# Side-chain changes in a minibinder for Enhancer of rudimentary homolog

The binder covers a surface of Enhancer of rudimentary homolog built mostly from β-strands, where nonpolar and aromatic side chains lie alongside polar and charged ones. All structures and binding effects described here are computed, with none measured in an experiment.

Target sequence: MSHTILLVQFSDRKDSRTYIDYESLPLALDGVCQLYEQALKATNPQLKNITYDVNDLFSYIDSLRDMCALVQDRQSNCYIPRDKQWIKDQAFKHLKKQAHV

Starting minibinder, 93 residues: QKPLEEIQLIEIKDRILVIVYIDTGLAEIIIVPKKQFKSESFQKLKKYANEYDSYVEKYNKTKSPEDKKKAKDFVEKNKDEILKLAEEIKKEQ

Predicted structure:
């Protein structure tokens, strides 16, 4: 399991920077999806069930001023920074696995 | 080739995330809980981070290559001590 820190900057303001840490990469990828789901609920509070296209998730990630995953390397205990494109690729694979179980 | 922000502190309520980027494209990470905010090791680390921010802030105002170099030289000169303090903070947890 690789401890993973999700760094997010929502707007151009530095005080919109935040982080969320997760015990593993799969949990962090769930967290990326949950961020988008929370944003959807905020703009559509009448929705009972959230459904979305993976391309809508990718557009959300692109709308953020910045997003980075710091993924712990288990051997060195250093963290490897991963950009938006890497996160999109991993999120796609993660969602695909959940659909084909 | 390197990020402009080589040292970052992100404070959320009762925790501070410290990120130190290493020349090999890796990062050292510490999550500092409120109980350690007054520790000597964290106070020293915070002092380094604040001083770095002042160099970056000056560069952002002047855009001069000299000020960019000063920010980079500060990190290069102090990175070993900063990483040592990070390890001390981890051991105190």
């Amino acid at each position: 399991m690789s401890h993973t820190i999700l760094l997010v900057q929502f707007s151009d303001r530095k005080d919109s920077r935040t982080y969320i840490d997760y015990e593993s990469l799969p949990l962090a990828l769930d967290g990326v999806c949950q961020l988008y789901e929370q944003a959807l609920k905020a703009t559509n509070p009448q929705l009972k069930n959230i459904t979305y296209d993976v391309n809508d998730l990718f557009s959300y990630i692109d709308s953020l001023r910045d997003m980075c995953a710091l993924v712990q390397d288990r051997q060195s205990n250093c963290y490897i920074p991963r950009d938006k494109q890497w996160i999109k690729d991993q999120a796609f694979k993660h969602l695909k696995k959940q659909a084909h179980v | 080739q390197k990020p402009l922000e080589e040292i970052q502190l992100i404070e959320i309520k009762d925790r501070i995330l410290v990120i130190v980027y290493i020349d090999t494209g890796l990062a050292e990470i510490i999550i500092v809980p409120k109980k350690q905010f007054k520790s000597e090791s964290f106070q020293k680390l915070k002092k380094y981070a604040n001083e770095y921010d002042s160099y970056v802030e000056k560069y952002n105002k002047t855009k001069s290559p000299e000020d960019k170099k000063k920010a980079k030289d500060f990190v290069e000169k102090n990175k070993d001590e900063i990483l040592k303090l990070a390890e001390e903070i981890k051991k105190e947890q």

The binder meets this surface with three strands and nearby loops. Each step is compared with the parent, meaning the best design up to that point.

## I19M, L26V and E28R

What happens when I19M in the second strand joins L26V and E28R in the third? Computed binding goes down sharply. In the parent, Ile19 rests against target Leu7 and Leu70, Leu26 covers target Cys78 and Ile80, and Glu28 grazes that cysteine. The variant cannot be placed reliably, and the effects of a flexible methionine, a shorter valine and a reversed charge cannot be separated.

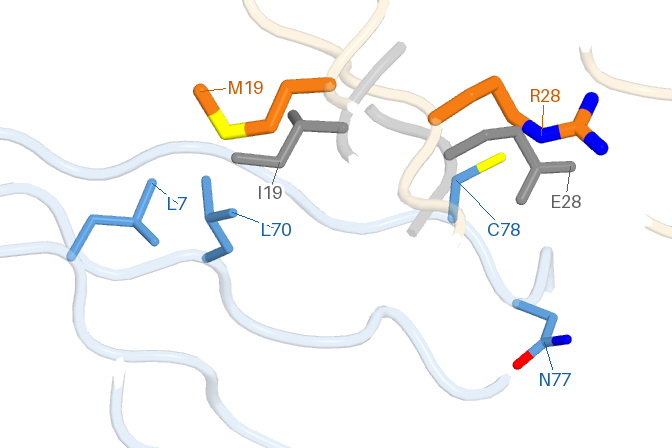
I19M and E28R near target Leu7, Leu70, Asn77 and Cys78, with old side chains gray, new ones orange and target residues blue. The close-ups each come from a single predicted structure, whose polar contacts are dashed; the text counts only contacts that most of the models share.

## I12P, A27D and D73E

How do I12P, A27D and D73E fare together? The variant is predicted to bind much worse, with no dependable pose. The parent's Ile12 lies against target Thr18 and Tyr19, Ala27 shares a backbone hydrogen bond with target Tyr79, and helical Asp73 makes no lasting contact. Proline may distort the loop, or aspartate may bring charge too near the paired backbones.

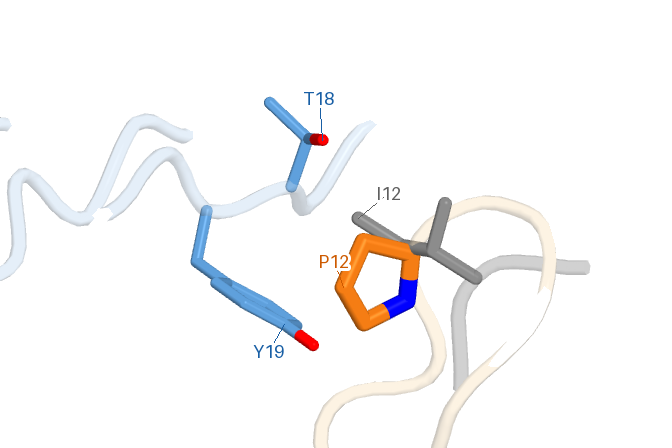
I12P laid onto the parent's pose, beside target Thr18 and Tyr19.

## I12L, L17R and I19M

What follows from I12L, L17R and I19M? Predicted binding falls steeply, and the binder's placement becomes uncertain. All three positions provide nonpolar contact in the parent, with Leu17 against target Ile5 and Tyr19. Burying arginine there could be costly, though either accompanying change may contribute.

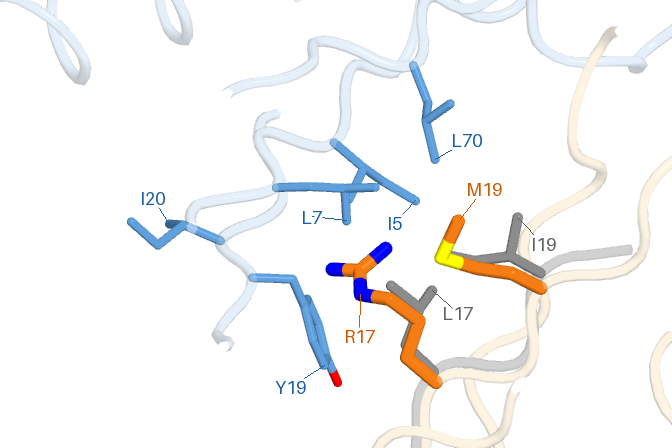
L17R and I19M laid onto the parent's pose, near target Ile5, Leu7, Tyr19 and Leu70.

## R15F

What does R15F do alone? It is predicted to bind far worse. Arg15, in the binder's second strand, forms a salt bridge with target Asp21. Phenylalanine offers that carboxylate no charged partner, which may be why no convincing complex emerges.

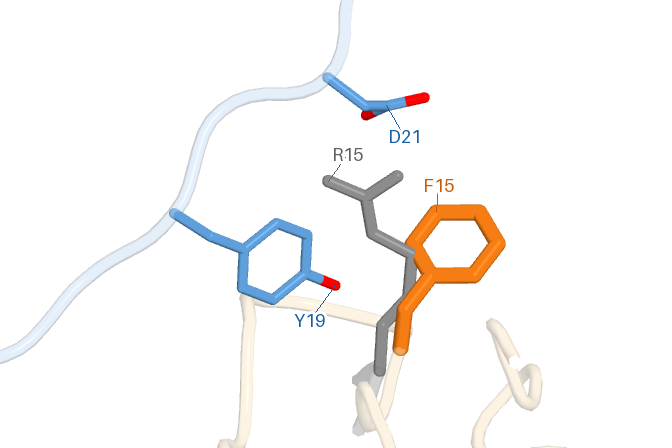
R15F laid onto the parent's pose, with target Tyr19 and Asp21.

## A27I

How does the third strand respond to A27I? Computed binding drops a long way, leaving no reliable pose. Binder Ala27 bonds to target Tyr79 backbone to backbone. Isoleucine has the same backbone groups, but its branched bulk may keep the strands from approaching closely.

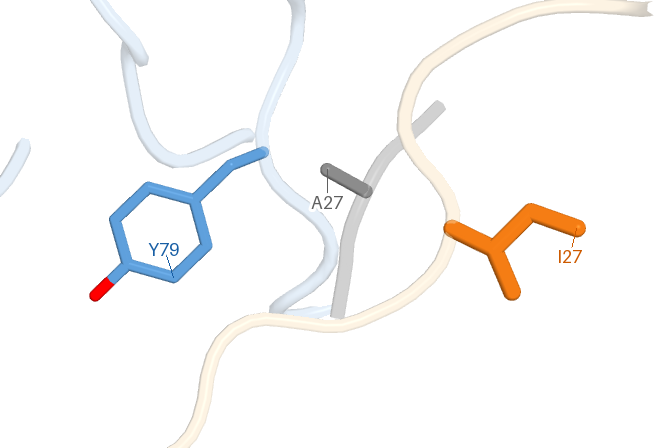
A27I laid onto the parent's pose, next to target Tyr79.

## R15N

Where does R15N leave the design? It is predicted to bind much worse, and its position on the target is unresolved. Asparagine is polar, but short and neutral. Together with R15F, this suggests that target Asp21 calls for arginine's charge, reach or both.

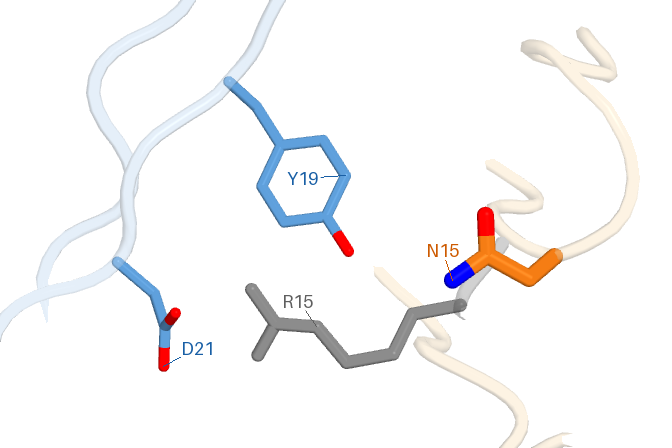
R15N laid onto the parent's pose, with target Tyr19 and Asp21.

## L17H

What is the effect of L17H? Modelled binding goes down heavily. The parent's Leu17 nestles against target Ile5 and Tyr19, whereas the variant has no trustworthy placement. A flat, polar histidine ring probably suits this nonpolar spot poorly.

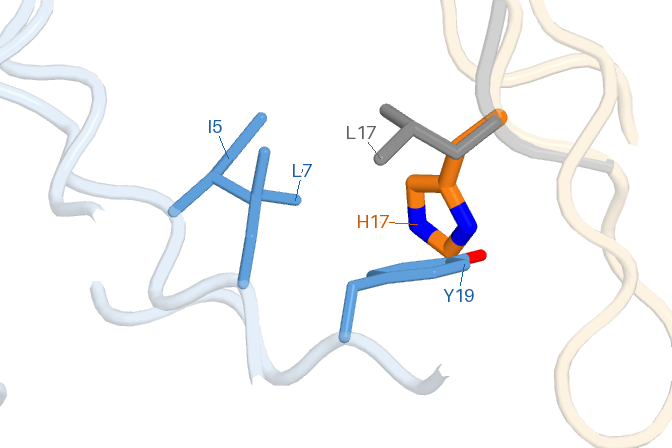
L17H laid onto the parent's pose, among target Ile5, Leu7 and Tyr19.

## I10A

What comes of I10A in the first strand? The design is predicted to bind far worse. Binder Ile10 spans target Arg17, Thr18 and Tyr19. Alanine's methyl group probably leaves much of that stretch uncovered, and no clear pose remains. The starting design is still the parent.

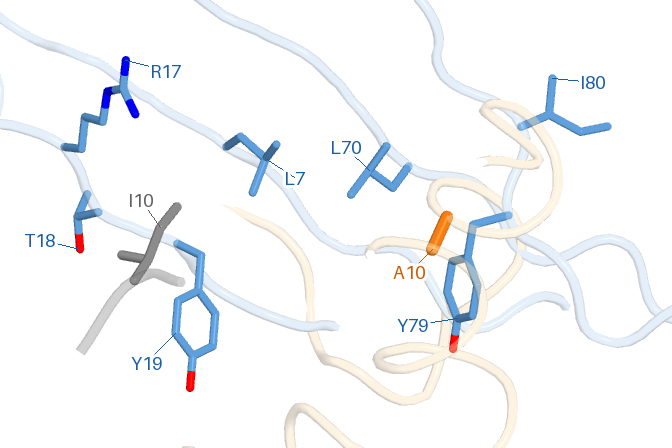
I10A laid onto the parent's pose, with target residues including Arg17, Thr18 and Tyr19.

## I12Q

How does I12Q compare with the parent? Computed binding goes up sharply. Binder Ile12 simply rests on target Thr18 and Tyr19. Gln12 stays against the tyrosine and adds hydrogen bonds to both residues, including the tyrosine's backbone. Binder Arg15 also gains a hydrogen bond to target Tyr19. Glutamine's amide can both donate and accept, so it likely satisfies polar groups that isoleucine only covers. This variant becomes the parent.

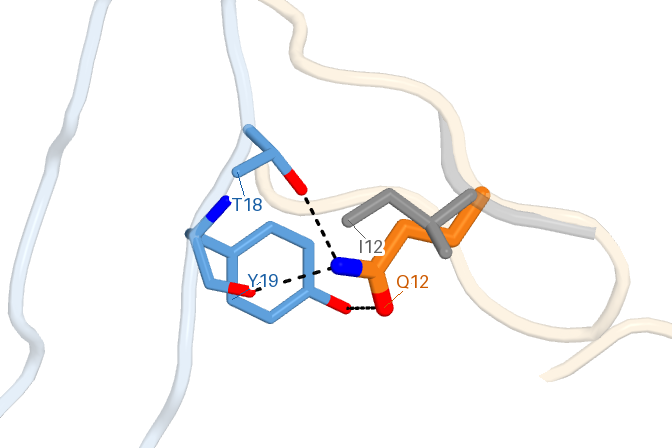
I12Q beside target Thr18 and Tyr19.

## L17I

What does the isomer swap L17I bring? It is predicted to bind much worse. Ile17 keeps leucine's contact with target Tyr19 but loses target Ile5, and binder Ile31 parts from target Asp21. With the branch nearer the backbone, the side chain seems to fit less well despite being similarly nonpolar.

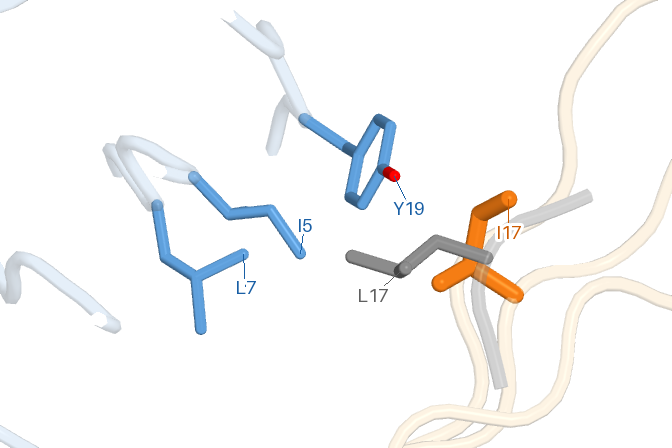
L17I among target Ile5, Leu7 and Tyr19.

## K35E

What happens with the charge reversal K35E? Computed binding stays about level. Neither lysine nor glutamate at this binder loop position holds a contact with the target, which probably explains the indifference. The parent keeps Lys35.

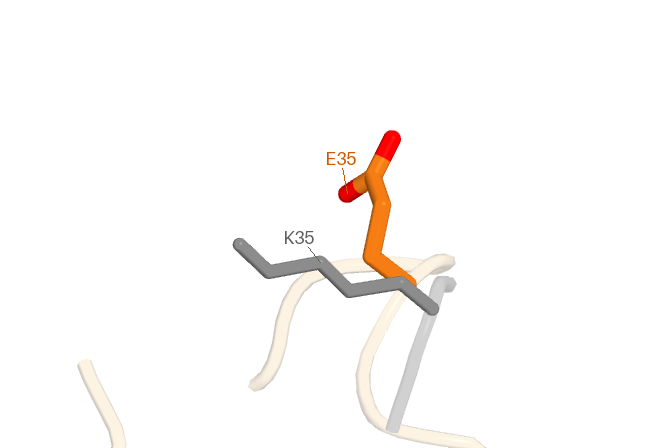
K35E, with no target residue close enough to be drawn.

## I22L, I29A and K35E

What do I22L, I29A and K35E do together? The variant is predicted to bind better. Binder Ile29 touches target Ile5, Leu70 and Tyr79, while Ala29 keeps only the tyrosine. Binder position 22 still skims target Cys78, and position 35 remains out of contact. Elsewhere, binder Ile31 gains target Tyr19 and binder Ile10 loses target Arg17.

A smaller residue at 29 may let the sheet settle differently, but its effect is not isolated, and K35E alone made little difference. All three changes join Gln12 in the new parent.

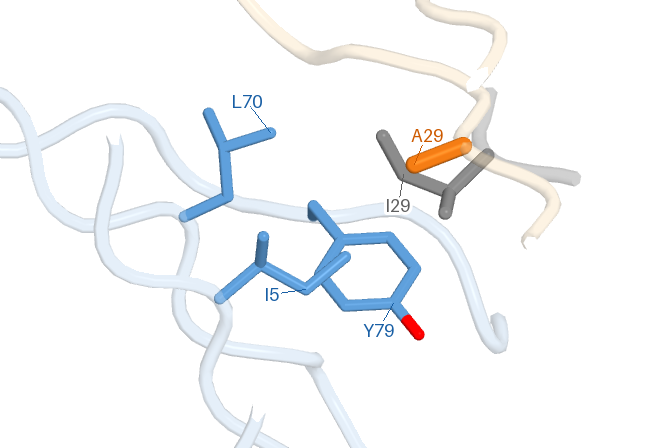
I29A near target Ile5, Leu70 and Tyr79.

## Q8W, G25I and A29F

How does the design take Q8W, G25I and A29F? Computed binding goes down steeply. Trp8 turns a glancing contact with target Arg17 into a fuller one, Ile25 brushes target Tyr79 through Pro81, and Phe29 adds target Ile5. Binder Ile10 also regains target Arg17. However, Gln12 loses a hydrogen bond to target Tyr19, Ile19 leaves target Leu70, and Leu26 leaves target Ile80. The combined bulk may pry existing contacts apart.

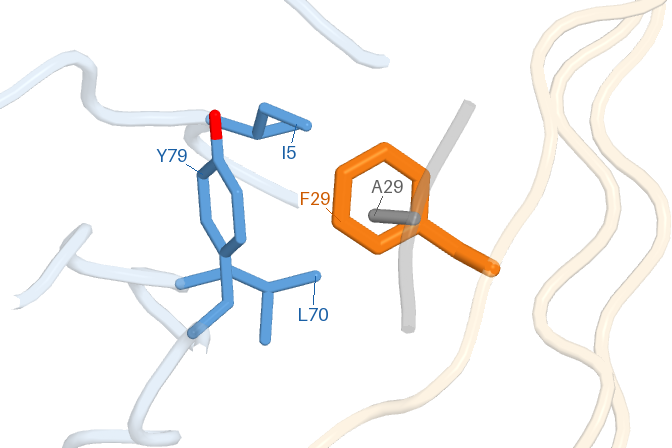
A29F near target Ile5, Leu70 and Tyr79.

## Q12L

What results from Q12L? The variant is predicted to bind far worse. Glutamine's hydrogen bonds to target Thr18 and Tyr19 disappear, and the binder adopts another pose, with Leu12 against target Tyr79. Losing the amide probably matters, although isoleucine held the original pose without one, so shape may also play a part.

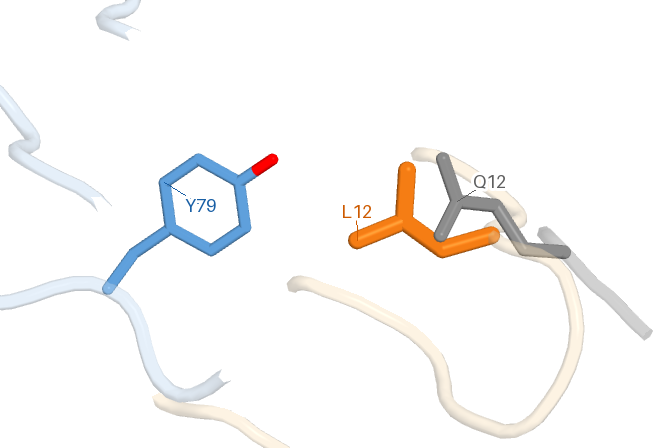
Q12L near target Tyr79, with the parent laid onto the new pose.

## L22F

How does L22F affect the design? Predicted binding is essentially unchanged. Binder Leu22 only grazes target Cys78, and Phe22 makes no persistent contact, suggesting a peripheral position. Binder Glu5 loses its salt bridge to target Arg17 at no evident cost. Leu22 stays.

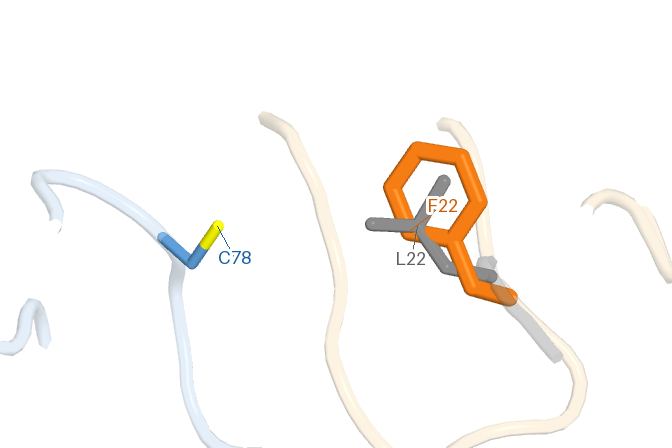
L22F near target Cys78.

## E5Q, Q8D and E28M

What is the outcome of E5Q, Q8D and E28M? Computed binding holds roughly steady. Gln5 gives up glutamate's salt bridges to target Lys14 and Arg17, and Met28 loses a faint contact with target Cys78. Meanwhile, Asp8 forms a salt bridge with target Arg17, which binder Ile10 also touches again. The gains may offset the losses, or these charge pairs may count for little. The parent is retained.

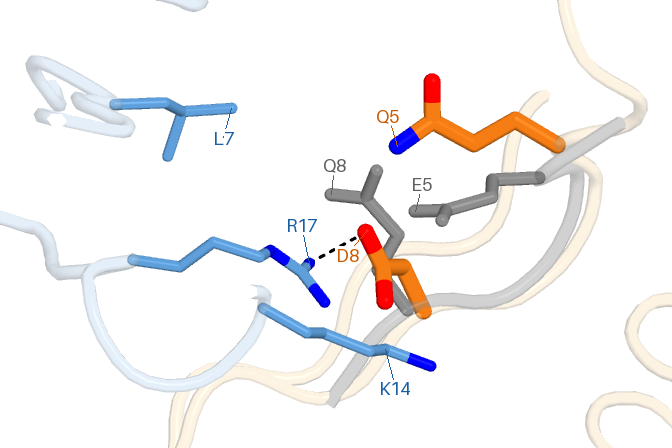
E5Q and Q8D with target Leu7, Lys14 and Arg17.

## G25D

What does G25D do in the third strand? The variant is predicted to bind about as well as the parent. Gly25 skims target Pro81, and Asp25 extends that light contact to target Tyr79 and Ile80. Binder Leu26 loses target Cys78 and Ile80 while binder Ile10 regains target Arg17, possibly an even trade. The change is not kept.

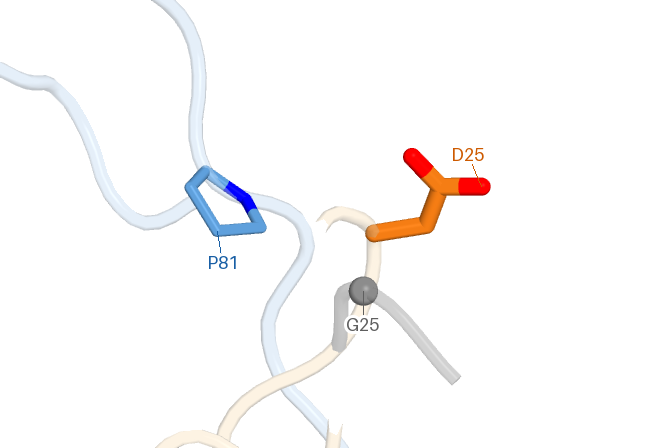
G25D beside target Pro81.

## A29G

Where does A29G lead? Modelled binding hardly moves. Binder Ala29 rests on target Tyr79, which glycine scarcely reaches, so the methyl group appears to contribute little. The parent keeps alanine.

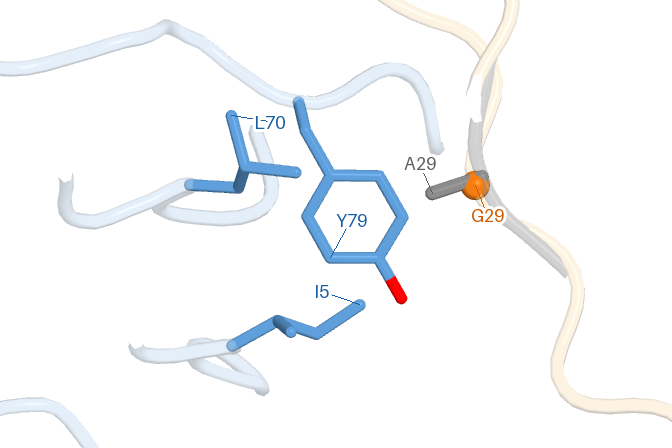
A29G near target Ile5, Leu70 and Tyr79.

## A27P

How does A27P fare? It is predicted to bind much worse. The backbone hydrogen bond to target Tyr79 gives way to a different pose, with Pro27 against target Leu7, Cys68 and Leu70. Proline lacks an amide hydrogen and restricts the backbone, both of which probably disrupt strand pairing.

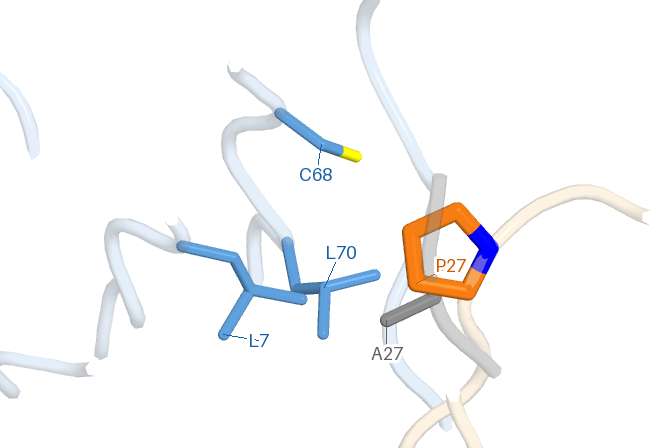
A27P near target Leu7, Cys68 and Leu70, with the parent laid onto the new pose.

## The final design and what the target wants

The best design in the series carries I12Q, I22L, I29A and K35E, and is predicted to bind far better than the start. Its interface is modelled with confidence and also includes a salt bridge from binder Asp53 to target Lys14.

Final sequence: QKPLEEIQLIEQKDRILVIVYLDTGLAEAIIVPKEQFKSESFQKLKKYANEYDSYVEKYNKTKSPEDKKKAKDFVEKNKDEILKLAEEIKKEQ

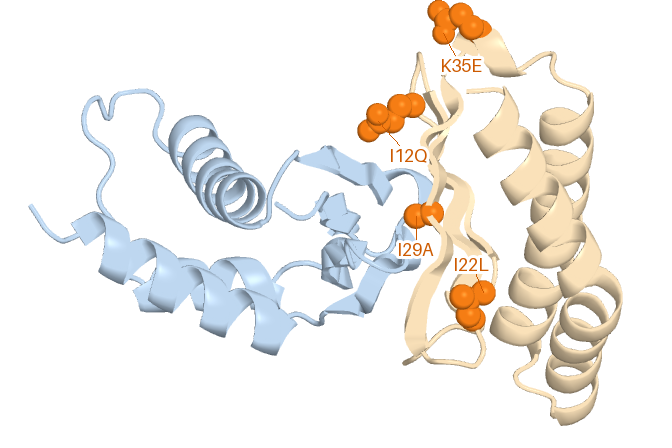
The final complex, with the target pale blue, the binder pale orange and side chains that differ from the start as orange spheres.

The predictions favor a binder that surrounds target Tyr19 with both polar and nonpolar partners. On the binder, that means glutamine at 12 for hydrogen bonds, arginine at 15 to pair with target Asp21, isoleucine at 10 for coverage, and leucine at 17 to reach target Ile5. Binder Ile19, Tyr21, Leu26 and Ile31 extend the packing, though none is tested alone.

Beside target Tyr79, the predictions favor small binder residues: alanine at 27, where the backbones pair, and alanine or glycine at 29. Binder positions 22 and 35 appear tolerant, as does the placement of an acid near target Arg17.

For predicted binding, the changes to avoid are a nonpolar residue at 12, loss of the charge at 15, a shortened side chain at 10, a polar ring or altered branching at 17, bulk or proline at 27, and several enlarged interface residues at once.